Target, a histidine kinase from Phyllobacteriaceae (possibly a single domain of it): MKIDLGEVLDPFRRHVIDIKDALAHARYRYDGLDLILEAVSDSKVRGASQEIFAVAGEKMNVVDDMLDELYRQLSDVDRMLEAYASQRE

Starting design, a 70-residue minibinder: SPRSLLYRIRDRIEQILDALRSLERDARSIKGNRALDRVADEVRRIYEEVKRVYDEYVEIIFDNSGYLNL

The binder lays two helices against a mostly helical site. Its first helix runs along the target from L81 to A56, passing L70, M66 and the charged K59. Its second follows target L33 and R29 back to I19 and F12, and its tail reaches target I3. All structures and binding effects described here are computed, and none is measured.

Every change is to the binder. Each variant is built on and compared with the working design, meaning the best one so far.

## V39L/I60P

In the second helix, binder V39 rests on target R29 and Y30, and I60 on target F12. The pair is predicted to weaken affinity, so the starting design stays. No reliable pose emerges. Proline lacks the backbone NH that a helix uses for hydrogen bonding, which makes I60P a suspect, though the larger leucine could also fit poorly.

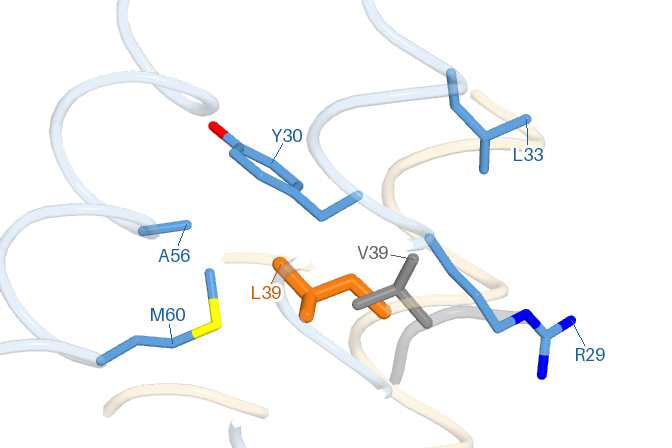
V39L near target R29, Y30 and L33, with the old side chain gray, the new one orange and target residues blue. Here and below, any dashes link polar atoms that lie close in one sampled model; the text follows the consensus of the predictions, so the two can differ.

## P2I/A19E

Binder P2 sits against target M80 and L81, while A19 only grazes target V63 and M66. If we introduce both changes, we see much tighter predicted binding, and this becomes the working design.

I2 keeps proline's partners, and E19 reaches target K59, V62 and V63. Glutamate plausibly covers the valines with its carbon stem while bringing a negative charge near the lysine. Isoleucine may help too, and their shares cannot be separated.

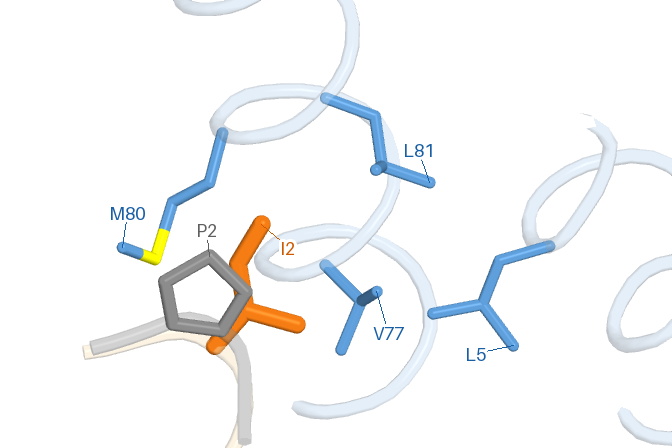
P2I beside target L5, V77, M80 and L81.

## L5K

Binder L5 touches target D76, V77 and M80. With lysine here, computed binding stays about level, and the change is not kept. K5 still meets target V77 and M80, and binder R12 gains a hydrogen bond to target Q73. Lysine's long stem probably replaces much of the leucine's packing.

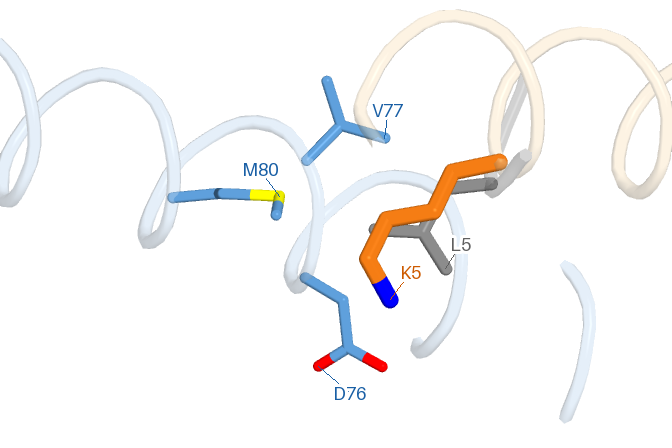
L5K beside target D76, V77 and M80.

## I9Q/E56L

Binder I9 nestles among target L70, Q73 and L74, and E56 lies on target F12. These changes greatly weaken predicted affinity and are dropped. The variant cannot be placed with confidence. A polar amide between two target leucines is a plausible cost, but E56L may contribute.

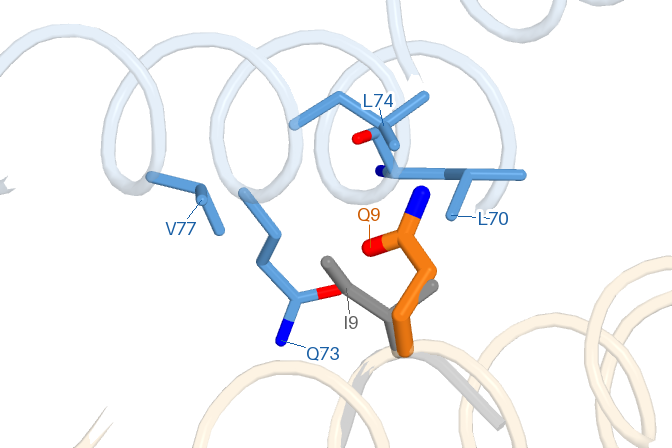
I9Q laid onto the earlier design's pose, near target L70, Q73 and L74.

## R12M/D26N

Binder R12 lies across target M66, E69 and L70, and D26 forms a salt bridge with target K59. If we make both changes, the prediction is looser binding, so neither is kept.

M12 retains arginine's partners. N26 hydrogen-bonds to the backbone of target I52 and touches target V55 and K59, but a neutral amide cannot form the salt bridge. Losing charge at either position may explain the decline.

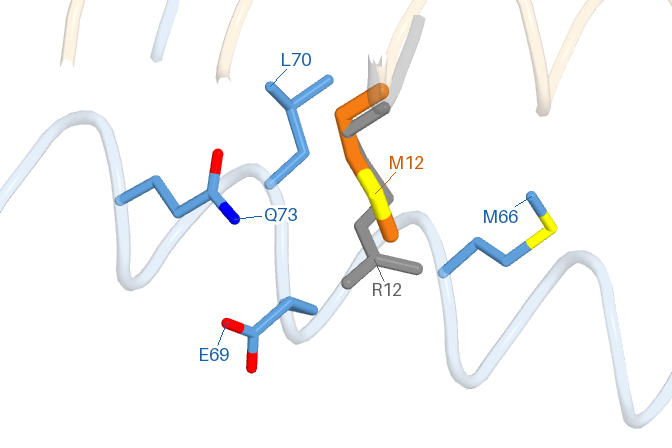
R12M beside target M66, E69, L70 and Q73.

## I9S/A35F

Binder I9 contacts target L70, Q73 and L74, while A35, early in the second helix, touches target L33. Predicted binding goes down sharply, and the working design stands. There is no dependable pose to inspect. Serine may leave the target leucines uncovered, and phenylalanine may crowd a space suited to alanine.

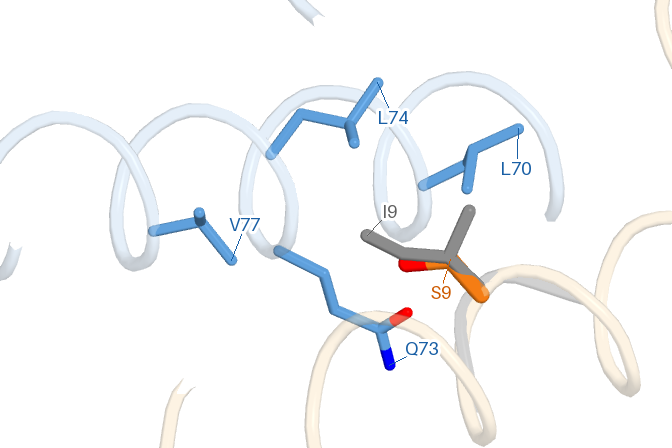
I9S with target L70, Q73, L74 and V77.

## L5K/S22Y

Binder L5 meets target D76, V77 and M80, and S22 hydrogen-bonds to target K59. The combination greatly weakens modelled affinity and is set aside.

K5 again touches target V77 and M80, but Y22 finds no stable contact. Since L5K alone makes little difference, S22Y is the likely cause. Tyrosine probably carries its hydroxyl too far out to meet the lysine as serine does.

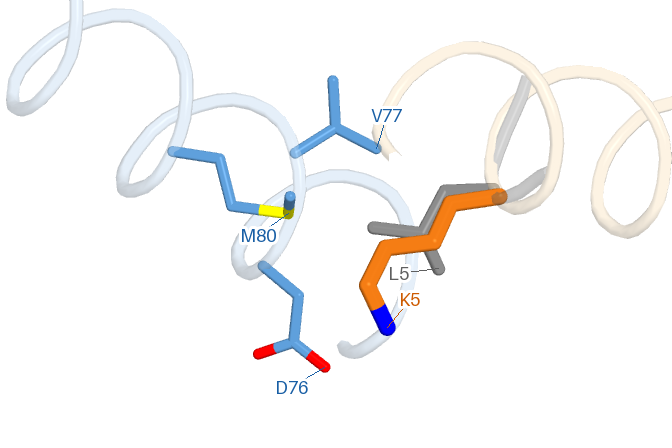
L5K near target D76, V77 and M80.

## I16V/L70E

Binder I16 presses against target M66, L67 and L70. The binder's own L70, its last residue, only brushes target L5, L81 and Y84. With both changed, we see far looser predicted binding, and the variant is dropped. Its pose is uncertain. Valine may underfill a hydrophobic patch, or the added charge may suit the tail's nonpolar surroundings poorly.

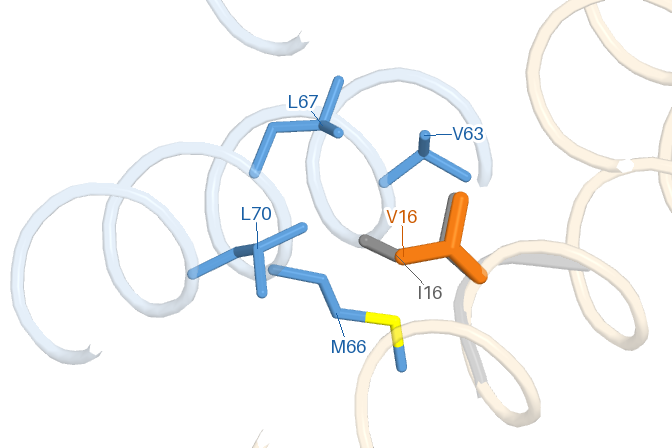
I16V with target V63, M66, L67 and L70.

## E19F/D26I

Binder E19 touches target K59, V62 and V63, and D26 pairs with that same lysine. Computed binding goes down, so both acids stay.

F19 covers target V62, V63 and M66, and I26 meets target I52, V55 and K59. The salt bridge disappears, as does the hydrogen bond from binder S22. Hydrophobic packing apparently does not repay target K59 for the loss of its polar partners.

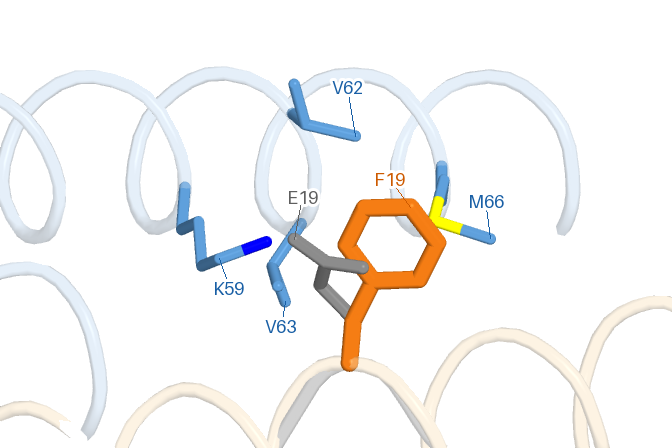
E19F beside target K59, V62, V63 and M66.

## E42D

Binder E42 leans on target A26 and R29, forming a salt bridge with the arginine. Shortening it leaves predicted affinity about as it is, and E42 stays. D42 preserves both the bridge and the contact with target A26, suggesting that exact length matters little while the charge pair holds.

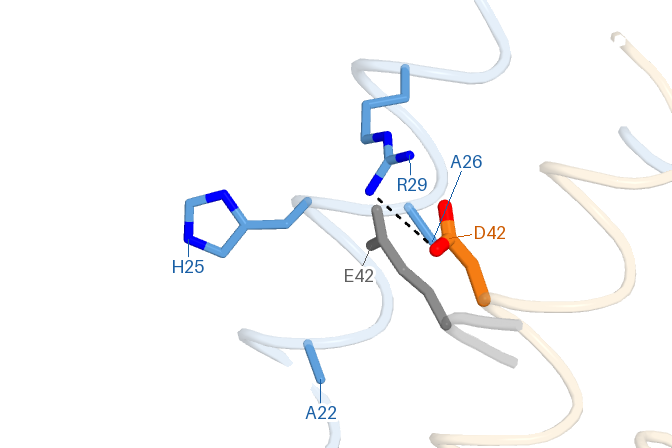
E42D beside target A22, H25, A26 and R29.

## E49Q

Binder E49, in the second helix, makes only glancing contact with target I19. If we introduce glutamine, modelled binding becomes much tighter, and the change joins the working design.

Q49 now settles against target I19. The two side chains are nearly the same size, so charge is the likely explanation: a neutral amide is easier to bury against isoleucine and avoids possible repulsion from nearby target D18.

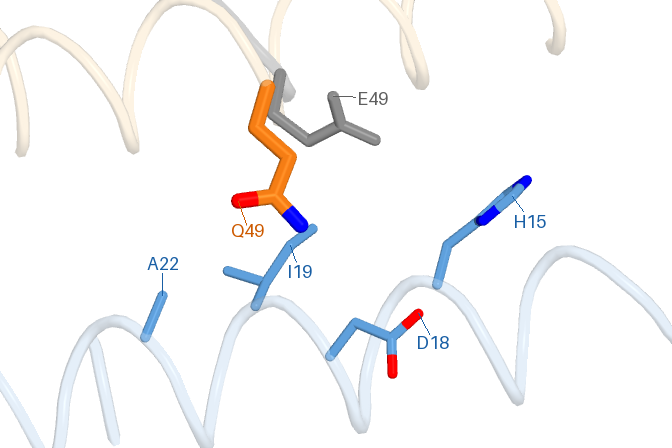
E49Q beside target H15, D18, I19 and A22.

## Y67F/N69D

In the tail, binder Y67 rests on target I3, and N69 hardly reaches target K2. Predicted binding stays roughly put, and the pair is not adopted. F67 shifts to target L5 and V8, while D69 holds no lasting contact. The ring seems to trade one hydrophobic perch for another.

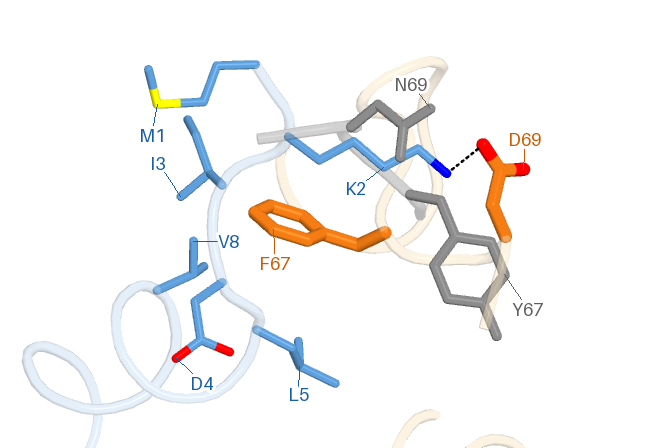
Y67F/N69D near target K2, I3, L5 and V8.

## Q15E/N69D

Binder Q15 lies on target M66, and N69 skims target K2. This pair greatly weakens computed affinity and is discarded.

E15 still touches target M66, D69 has no steady partner, and binder Y57 loses target L9. These contacts hardly explain so large a drop. N69D is tolerated alongside Y67F, so a charge against the methionine is the stronger suspect, though Q15E is not tested alone.

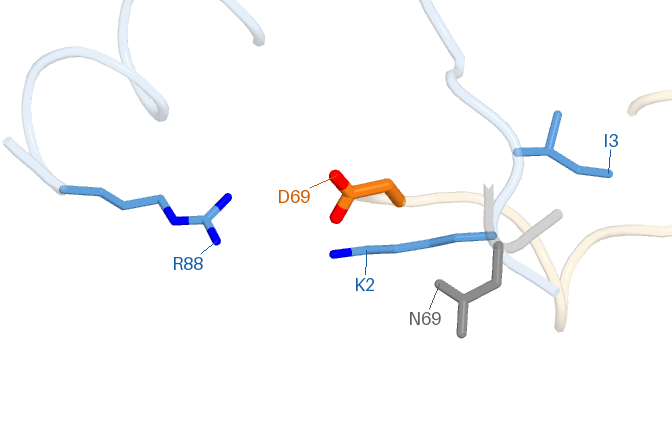
N69D near target K2, I3 and R88, with the old binder laid onto the new pose.

## V53A/L68F

Binder V53 contacts target F12 and H15, and L68 contacts target I3. With these changes, we see much looser predicted binding, so both are left behind. A53 keeps target H15 but loses F12, and F68 makes no consistent contact. Each position gives up hydrophobic packing, and either loss could matter.

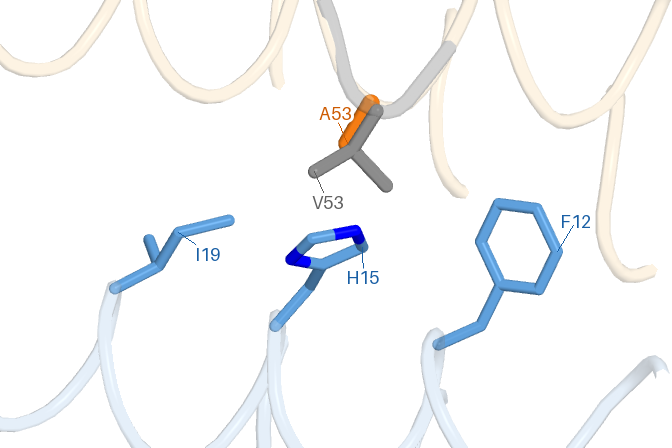
V53A beside target F12, H15 and I19.

## I9Y/E56M

Binder I9 fits against target L70, Q73 and L74, and E56 against target F12. Modelled binding falls steeply, and the working design is unchanged. No trustworthy pose results. Tyrosine may be too bulky here. Together with the glutamine and serine variants, this suggests that position 9 prefers a medium aliphatic side chain, although each carries a second change.

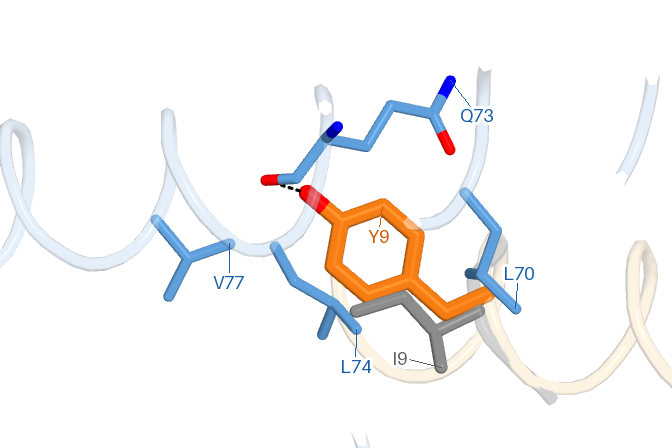
I9Y with target L70, Q73, L74 and V77.

## R12T/I13V

Binder R12 spans target M66, E69 and L70, and I13 also touches that leucine. Shrinking both is predicted to weaken affinity greatly, so neither change is kept.

Both new residues still reach target L70, and T12 hydrogen-bonds to target Q73, but it no longer covers target M66 or E69. Reduced coverage may be responsible, perhaps along with the lower helix propensity of threonine and valine.

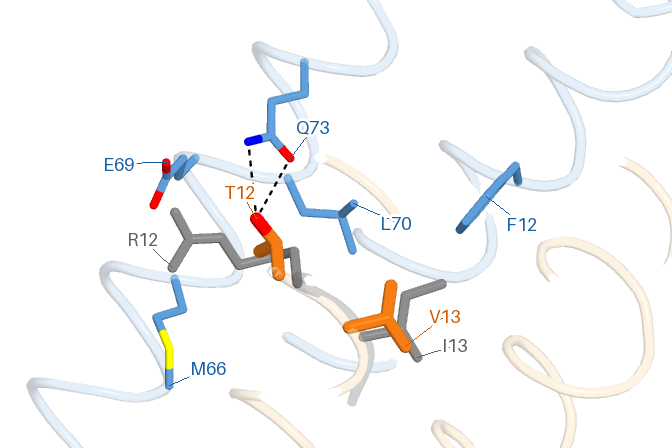
R12T/I13V near target M66, E69, L70 and Q73.

## D26F/L68E

Binder D26 touches target I52 and bridges to target K59, while L68 rests on target I3. If we replace both, computed binding is far looser, and the variant is dropped.

F26 spreads over target I52, V55, A56 and K59 without the salt bridge, and E68 finds no stable partner. This again hints that the charge pair outweighs extra packing, though the lost tail contact may add to the cost.

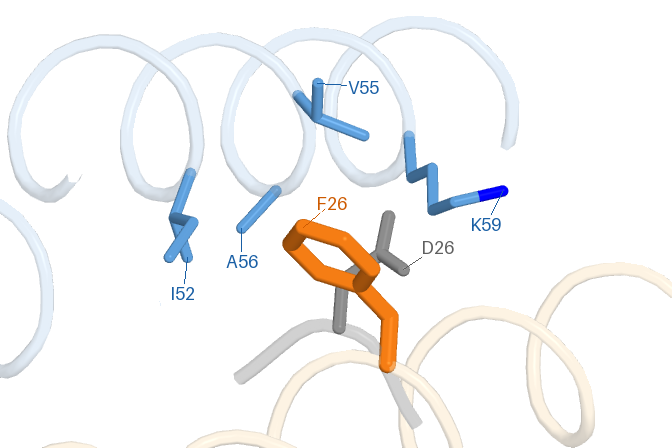
D26F beside target I52, V55, A56 and K59.

## I2L/L23I

Binder I2 touches target M80, L81 and Y84, and L23 touches target A56, K59 and M60. Predicted binding goes up, and both changes are carried forward.

L2 now meets target L5, V77 and M80. I23 keeps target K59 and M60, while binder D26 picks up target A56 and binder E19 gains target M66. Both changes move a branch without altering size, so better shape fit at one or both positions is the likely reason.

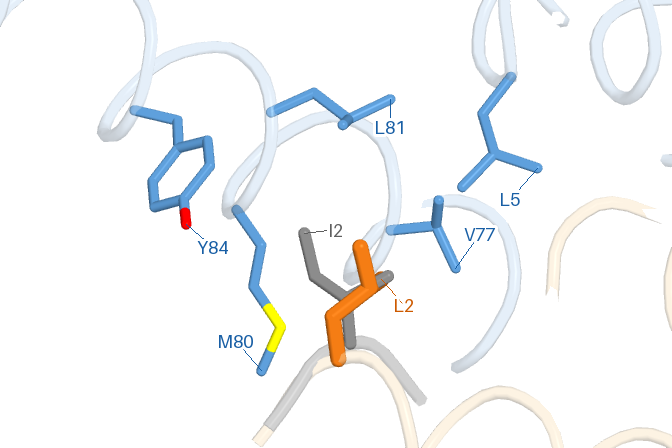
I2L among target L5, V77, M80, L81 and Y84.

## The resulting design and what the target favors

The best design overall carries P2L/A19E/L23I/E49Q and is predicted, with a confident pose, to bind far better than the start: SLRSLLYRIRDRIEQILDELRSIERDARSIKGNRALDRVADEVRRIYEQVKRVYDEYVEIIFDNSGYLNL

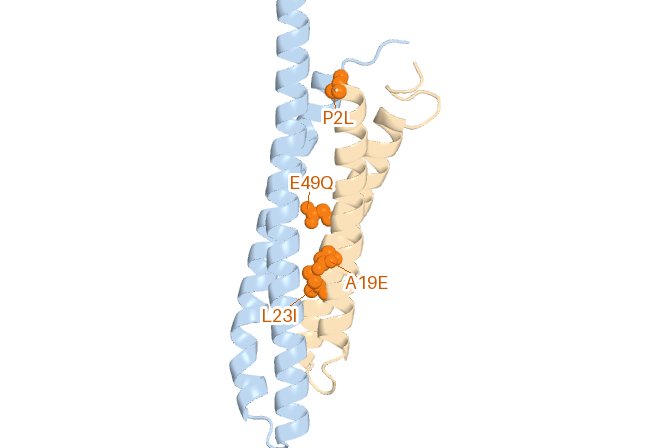
The final complex, with the target pale blue, the binder pale orange and side chains that differ from the start as orange spheres.

The predictions favor a stripe of medium aliphatic side chains along the binder's first helix, at positions 2, 9, 13, 16 and 23, with the long R12 covering target M66, E69 and L70. Around target K59 they favor polar partners: binder E19, a small hydrogen-bonding S22 and the salt bridge from D26. On the second helix they favor neutral Q49 against target I19, the clearest single gain, and enough hydrophobic bulk at 53 to reach target F12. Either acid serves at binder position 42 opposite target R29, and position 5 tolerates lysine.

The predictions disfavor polar or bulky residues at binder position 9, tyrosine at 22, loss of the acid at 26, and shorter side chains at 12, 13, 16 or 53. They also argue against negative charge at 49 and probably 15, and against proline within the second helix. Most of these preferences come from paired changes, so they are less certain for any one position.